Mutating a minibinder against adenylyl-sulfate kinase

The target was adenylyl-sulfate kinase from Pseudomonadota, with this sequence: MKILVMGLPGSGKTYLSERLQPLLEAAWFNADKVRSMAGDWDFSEEARTRQSLRMKSIADFESSHGRIVICDFVCPTKETRDIFSADVLIWMDTIKEGRFEDTNALFENPKKVDFHVKEWNDHNHNDIAEEIKKNV

The starting minibinder had this sequence: QHRPPTAEERQIAANLGEVLRELAENFLRFIAEVRADGDASKSDQINMRSLVGFMERHEAYLAQ

A model of the two together, with the target as the first chain:
């Protein structure tokens, strides 16, 4: 099972993922850590495609071996989300604008959302984990 | 466990070869950066374990 936690920078993707990970006993891959490890800090359209493919490849391997996988990254466009091909999409919609104007302009709201987080609270991760466990 | 890999499994393994080349050059630097943070965040520690575990599992998969 591949879980995508997506949204604008500063929307709380990492905070949700950190709390969700132990409840699901999931592997967790943060895209900025993967960029750091890959040495790839290009933010062009081609680099976004490359990053989504990188995240997909790691997640596909882990999920094909029966693991639940959490990947958190902005994943701003339909194209980058289609490349990743998540089983579960969590949209962190807690802010309307992030710190980066070019990312704000690029960002396309997802239409097919399994969990839509409109405000942060201390129980979202518990509710989401319980719902995901029903489908495992 | 020793059944032949499916076409999907073969494609996943091929894609991983490209990713692992990218990651291997920077793996020790990434570990050093996380450890040098002194008070590395809980999220950094979990991500490090996930990445190390992924690389170890992939190596074990290739040894089959």
């Amino acid at each position: 099972m591949k879980i995508l936690v997506m949204g604008l920078p500063g929307s709380g993707k990492t905070y949700l993922s950190e709390r969700l990970q132990p409840l699901l006993e999931a592997a967790w891959f943060n895209a900025d850590k993967v960029r750091s490890m890959a040495g790839d800090w290009d933010f062009s359209e081609e680099a976004r495609t490359r990053q989504s493919l990188r995240m997909k490849s790691i997640a596909d391997f882990e999920s094909s071996h029966g693991r639940i996988v959490i990947c958190d990254f902005v994943c701003p466009t339909k194209e980058t989300r289609d490349i990743f091909s998540a089983d579960v999409l969590i949209w962190m919609d807690t802010i309307k604008e992030g710190r980066f104007e070019d990312t704000n302009a690029l960002f396309e709201n997802p239409k097919k959302v399994d969990f839509h987080v409109k405000e942060w609270n201390d129980h979202n991760h518990n509710d989401i984990a319980e719902e995901i466990k029903k489908n495992v | 466990q020793h059944r032949p890999p499916t076409a999907e499994e073969r494609q996943i393994a091929a894609n991983l070869g490209e990713v692992l080349r990218e990651l291997a050059e920077n793996f020790l630097r990434f570990i050093a950066e996380v450890r040098a943070d002194g008070d590395a965040s809980k999220s950094d520690q979990i991500n490090m374990r996930s990445l190390v575990g992924f690389m170890e599992r992939h190596e074990a998969y290739l040894a089959q």

All structures and binding outcomes described here were computed, and none was measured in an experiment.

The first mutant carried F27A, in helix 2 of the binder. The starting design could not be placed reliably on the target, so the contacts of F27 were unknown. The F27A variant was predicted to bind the target far better, and it became the template, the design on which further mutations were made. A27 only grazed target M37, so the gain probably came from removing a bulky ring that had kept the binder from seating.

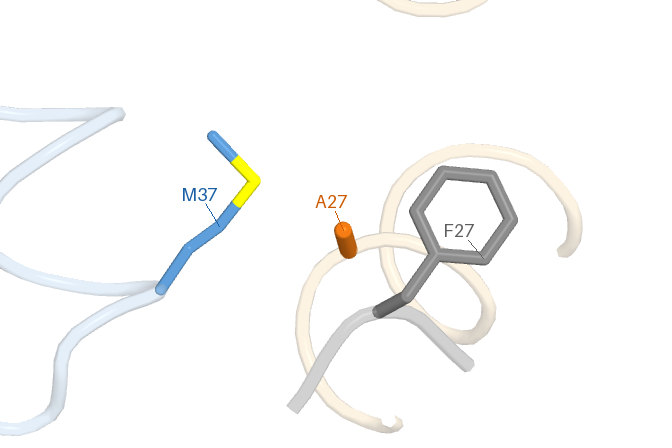
F27A beside target M37, with the old side chain in gray, the new one in orange and target residues in blue. These views use one predicted model apiece and draw its polar contacts as dashes; the discussion ignores those that don't recur across predictions.

Y61F removed the hydroxyl from a helix 3 tyrosine that lightly brushed target H65. The mutation was computed to be favorable for binding and joined the template. Binder F61 made the same faint contact with H65, so the contacts did not explain the improvement.

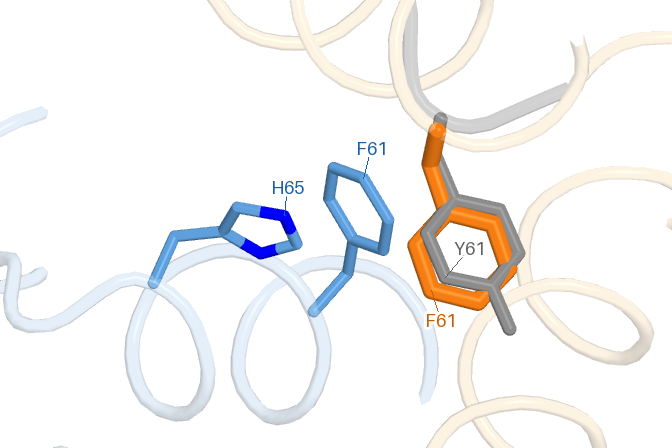
Binder Y61F with target F61 and H65.

L23R put arginine in helix 1, where leucine had rested against target M37 and A38. Predicted binding got far worse, and L23 stayed. The mutant had no dependable position on the target, likely because a charged group was costly to bury against these nonpolar side chains.

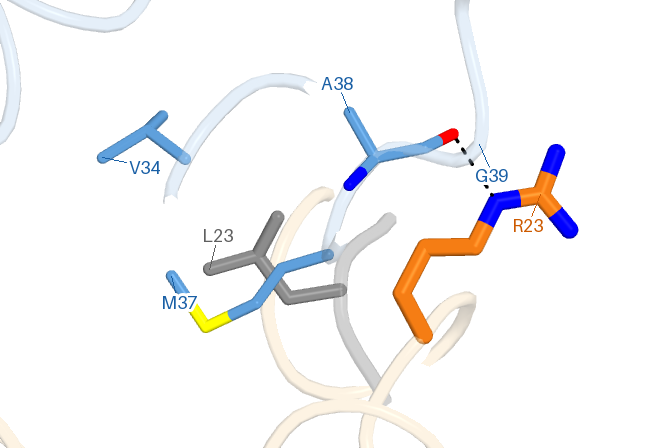
L23R with target V34, M37, A38 and G39.

F30I replaced a helix 2 phenylalanine that lay against target K33 and M37. The F30I variant was predicted to bind far worse and was set aside. No reliable complex emerged. Isoleucine is also hydrophobic, but its short, branched shape probably could not cover the lysine and methionine chains as the flat ring had.

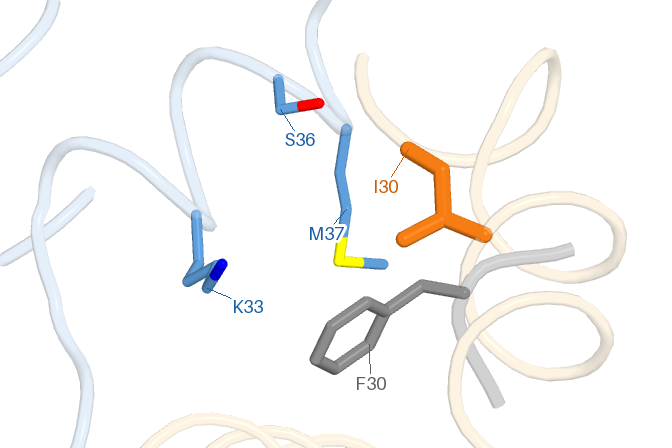
F30I with target K33, S36 and M37.

F54L changed a helix 3 phenylalanine that sat among target F29, I58 and E62. It was modelled as strongly favorable for binding and was carried forward. L54 kept those partners and added target F61. Elsewhere, binder L51 came to rest on target F29, and binder F61 on target F61. The smaller leucine seemed to let the helix settle more closely along this largely nonpolar surface.

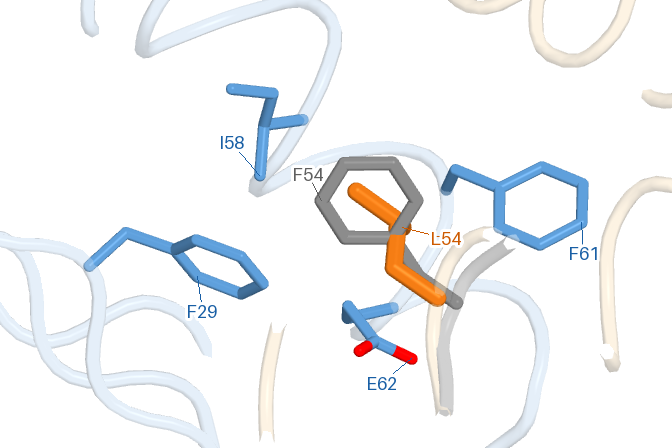
F54L with target F29, I58, F61 and E62.

L54R exchanged that leucine, in contact with target F29, I58, F61 and E62, for arginine. Predicted binding got far worse, and the template kept L54. The mutant could not be positioned with any certainty. Arginine might in principle have paired with E62, but placing a charge among the other three residues probably cost more than such a pair could repay.

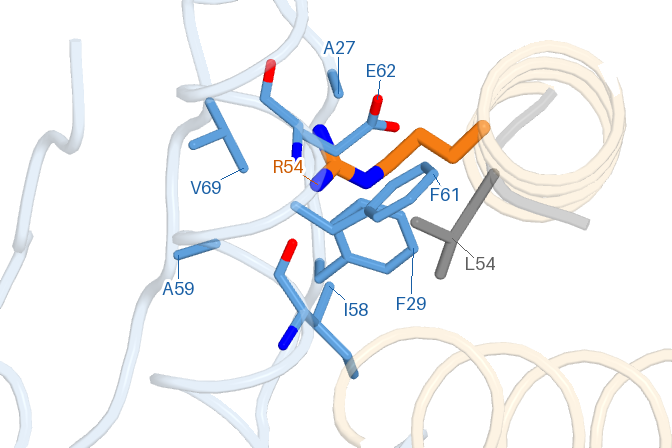
L54R overlaid on the template's pose, with target residues including F29, I58, F61 and E62.

L23F enlarged the helix 1 leucine that touched target M37 and A38. The L23F variant was expected to bind about as well, so the template was unchanged. F23 kept both partners and reached target V34, while binder D44 pressed against target K33 and binder L51 lost target F29. The site apparently had room for a larger nonpolar group, with gains and losses roughly cancelling.

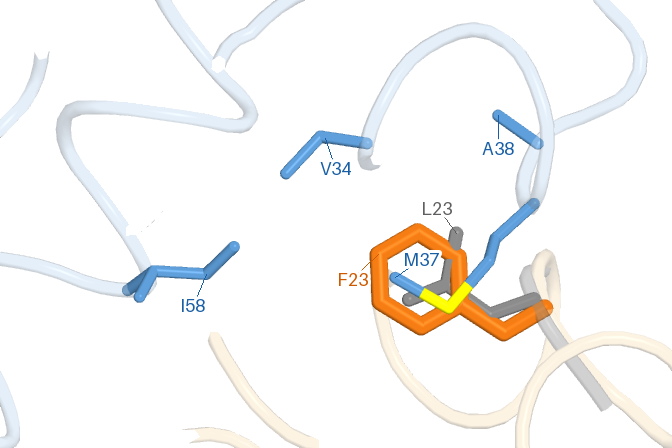
L23F with target V34, M37, A38 and I58.

R57A shortened a helix 3 arginine that lay against target F61 and R67 and formed a salt bridge with target E62. The mutation was predicted to be neutral for binding and was not kept. A57 retained only the contact with target F61. Losing the salt bridge may have been offset by relief from repulsion by the positive R67.

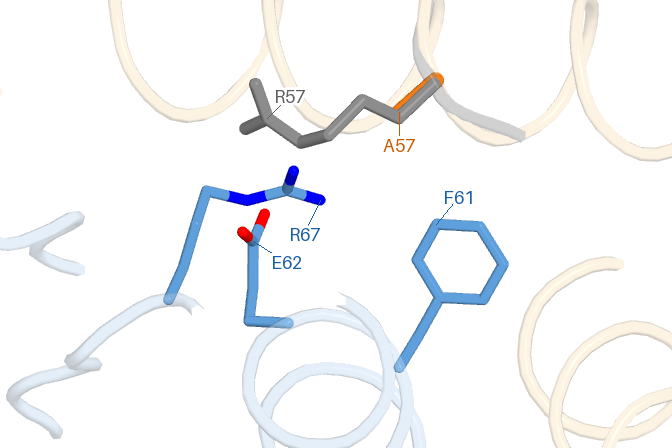
R57A with target F61, E62 and R67.

N26Q lengthened a helix 2 asparagine that touched target M37 and hydrogen-bonded to its backbone. Computed binding stayed about where it was, and N26 remained. Q26 still met M37 but lacked the hydrogen bond, which suggested that the bond added little, as is common when water can take its place.

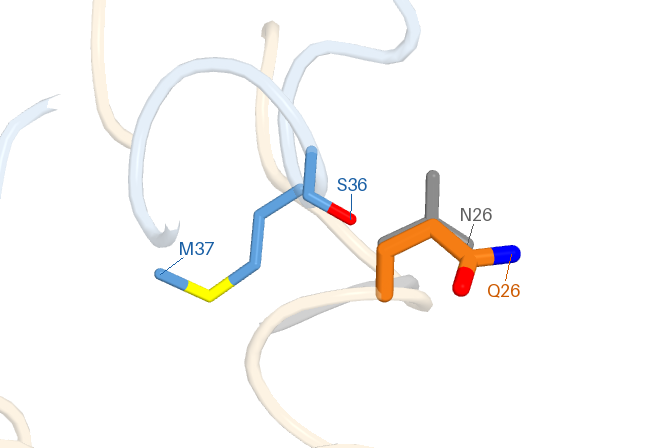
N26Q with target S36 and M37.

K42R swapped one positive residue for another in helix 3, where lysine leaned on target E18. The K42R variant was predicted to bind about as well and was not adopted. R42 leaned on E18 too, and neither residue formed a salt bridge with it, so the shape of the charged tip probably mattered little.

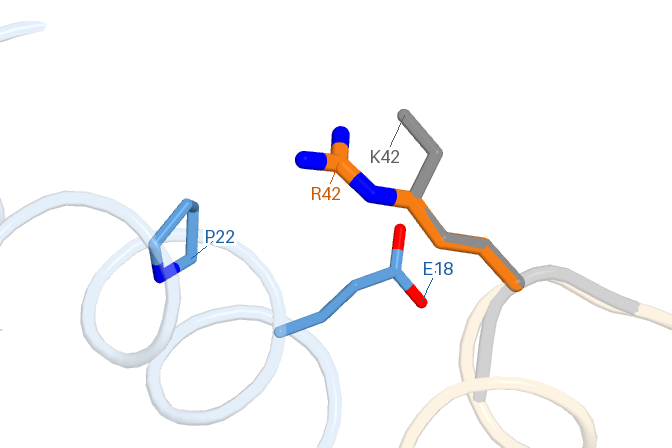
K42R with target E18 and P22.

K42E reversed the charge of the same lysine beside target E18. It was modelled as neutral for binding, and K42 stayed. E42 kept the contact even though both partners were now negative. This implied a site where charge was unimportant, perhaps because water screened it.

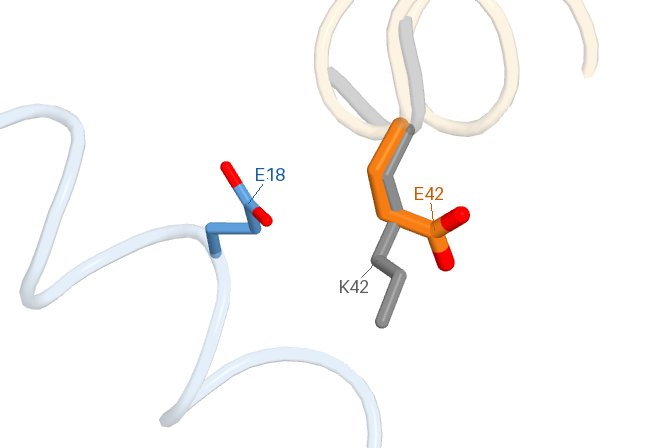
K42E with target E18.

E22K reversed a charge in helix 1, where glutamate touched target A38, formed a salt bridge with target R54 and sat near the negative target D40. Predicted binding held roughly steady, and the template kept E22. K22 gave up those contacts and merely skimmed target M37. The glutamate's attraction to one neighbor and repulsion from another may have left it little net value.

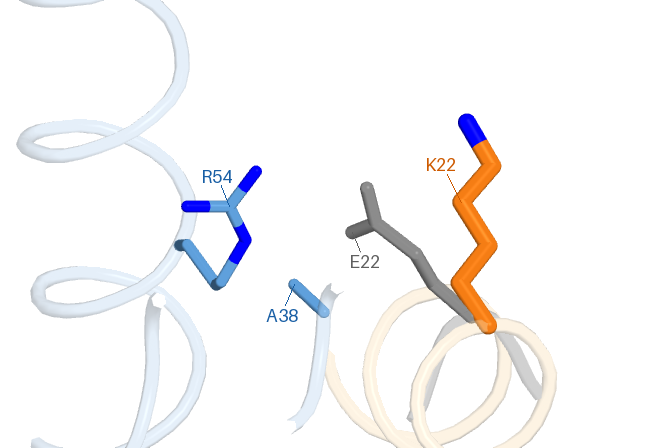
E22K with target A38 and R54.

L54K placed lysine in helix 3, where leucine nestled among target F29, I58, F61 and E62. The L54K variant was predicted to bind far worse and was dropped. As with arginine, no trustworthy bound arrangement was found. Lysine's long carbon chain apparently could not make up for bringing a charge into this hydrophobic patch.

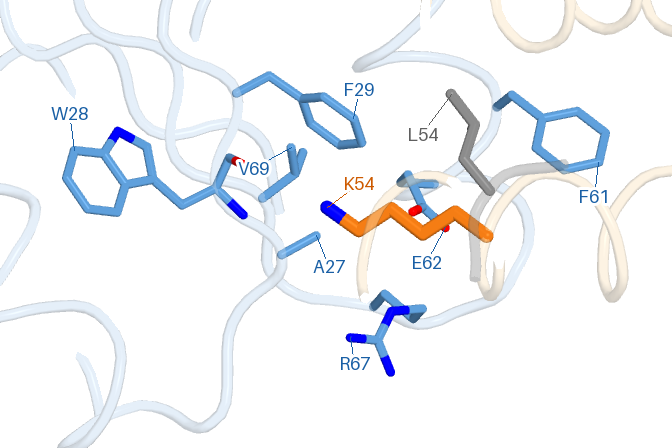
L54K overlaid on the template's pose, with target residues including F29, F61, E62 and R67.

L51H introduced a more polar side chain at a helix 3 position that contacted target F29 and M37. It was computed to be neutral for binding and was not carried forward. H51 kept both partners, although binder L54 lost its contact with target F61. Histidine is often uncharged, and its ring could plausibly supply much of the packing that leucine had.

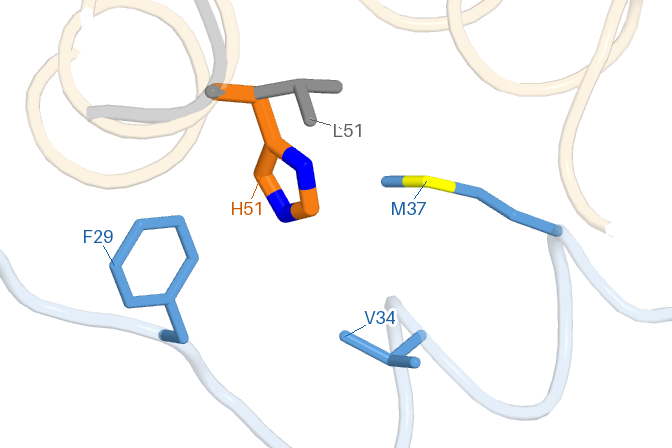
L51H with target F29, V34 and M37.

D44E extended a helix 3 aspartate that formed a salt bridge with target K33. Modelled binding stayed about the same, so D44 remained. E44 made only a glancing contact with K33. The salt bridge thus appeared dispensable, as charge pairs exposed to water often are.

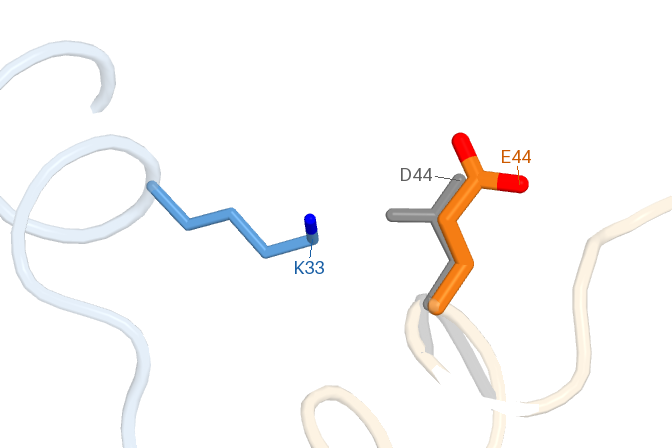
D44E with target K33.

R35K altered a helix 2 arginine that had no lasting contact with the target. The R35K variant was expected to bind about as well, and the template stood. K35 did not engage the target either, and a swap that preserved charge away from the interface presumably had little to affect.

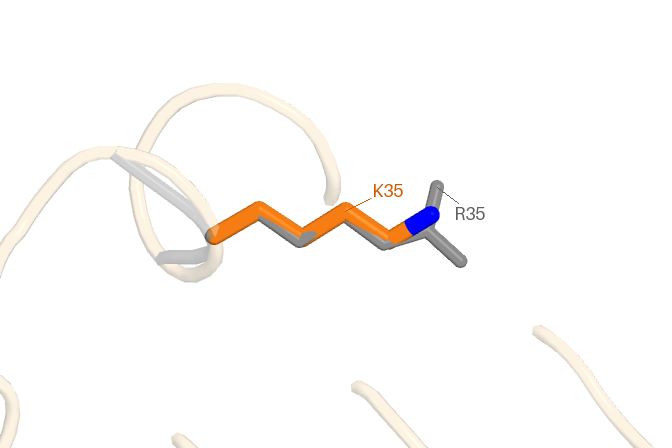
R35K, with no target residue near enough to be drawn.

I12W put a large ring in helix 1, where isoleucine met target D60 and F61. It was predicted to be neutral for binding and was not kept. W12 held on to target D60 but traded target F61 for S64. Binder R57 gained target H65, while binder L51 lost target F29 and binder L54 lost target F61. The added bulk seemed to redistribute the packing without improving it.

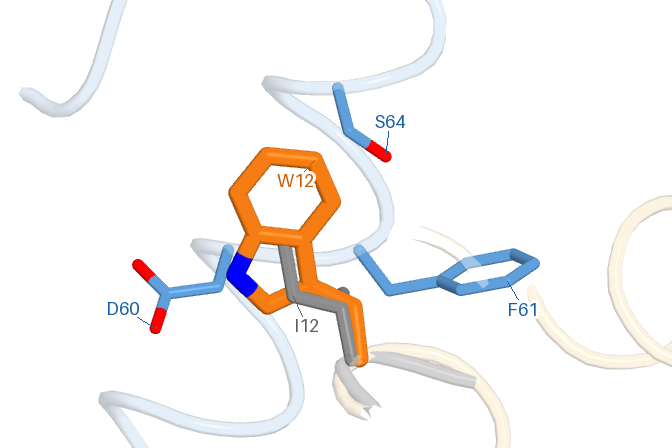
I12W with target D60, F61 and S64.

L23V trimmed the helix 1 leucine lying against target M37 and A38. Predicted binding stayed near where it was, and L23 was retained. V23 kept both contacts, though binder E22 no longer packed against target R54. Taken with the phenylalanine and arginine mutants, this suggested that nonpolar character mattered more than size at position 23.

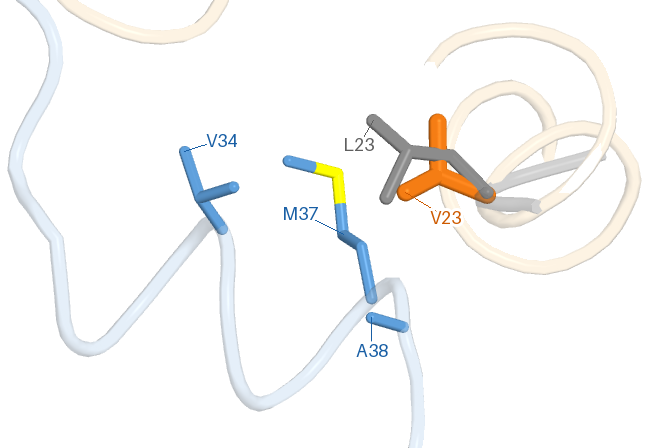
L23V with target V34, M37 and A38.

N15Q lengthened a helix 1 asparagine that just reached target S57. The N15Q variant was computed to bind about as well and was not adopted. Q15 touched S57 just as lightly, so the position probably contributed little with either amide.

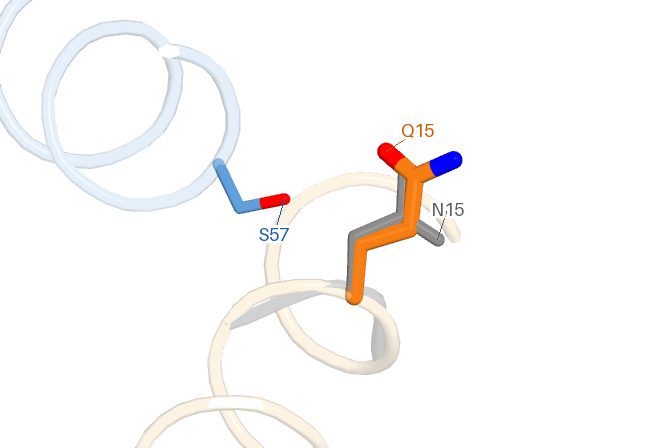
N15Q with target S57.

The best design overall combined F27A, F54L and Y61F. It had a confidently modelled interface and was predicted to bind far better than the starting design. Its sequence was: QHRPPTAEERQIAANLGEVLRELAENALRFIAEVRADGDASKSDQINMRSLVGLMERHEAFLAQ

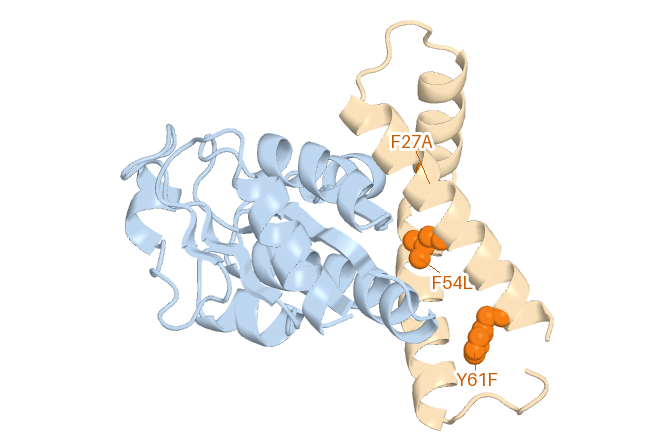
The final complex, with the target in pale blue, the binder in pale orange and the side chains changed by F27A, F54L and Y61F as orange spheres.

Taken together, the predictions favored a binder that covered the target's nonpolar surface around F29, M37, A38, I58 and F61 with uncharged side chains of suitable shape. Binder position 54 did best with leucine, much better than with phenylalanine, arginine or lysine. Position 23 accepted leucine, valine or phenylalanine, but not arginine. Near target M37, position 30 favored phenylalanine over isoleucine, whereas position 27 favored the small alanine over phenylalanine. Position 61 preferred phenylalanine to tyrosine, and position 51 took leucine or histidine.

In the final model, binder A13, L16, V19 and H58 added packing along the target helix bearing R54, I58 and F61. Binder S43, I46, N47 and S50 lined the target strand from A27 to N30, with N47 and S50 hydrogen-bonding to its backbone. These positions were not mutated, so their preferences remained untested.

The changes tried at the polar binder positions 15, 22, 26, 35, 42, 44 and 57 made little predicted difference, even when they removed a salt bridge or hydrogen bond, and extra bulk at position 12 brought no gain. What the predictions favored was a well-fitted hydrophobic interface that kept the ring at position 30, avoided phenylalanine at 27 and 54, and kept positive charge out of 23 and 54.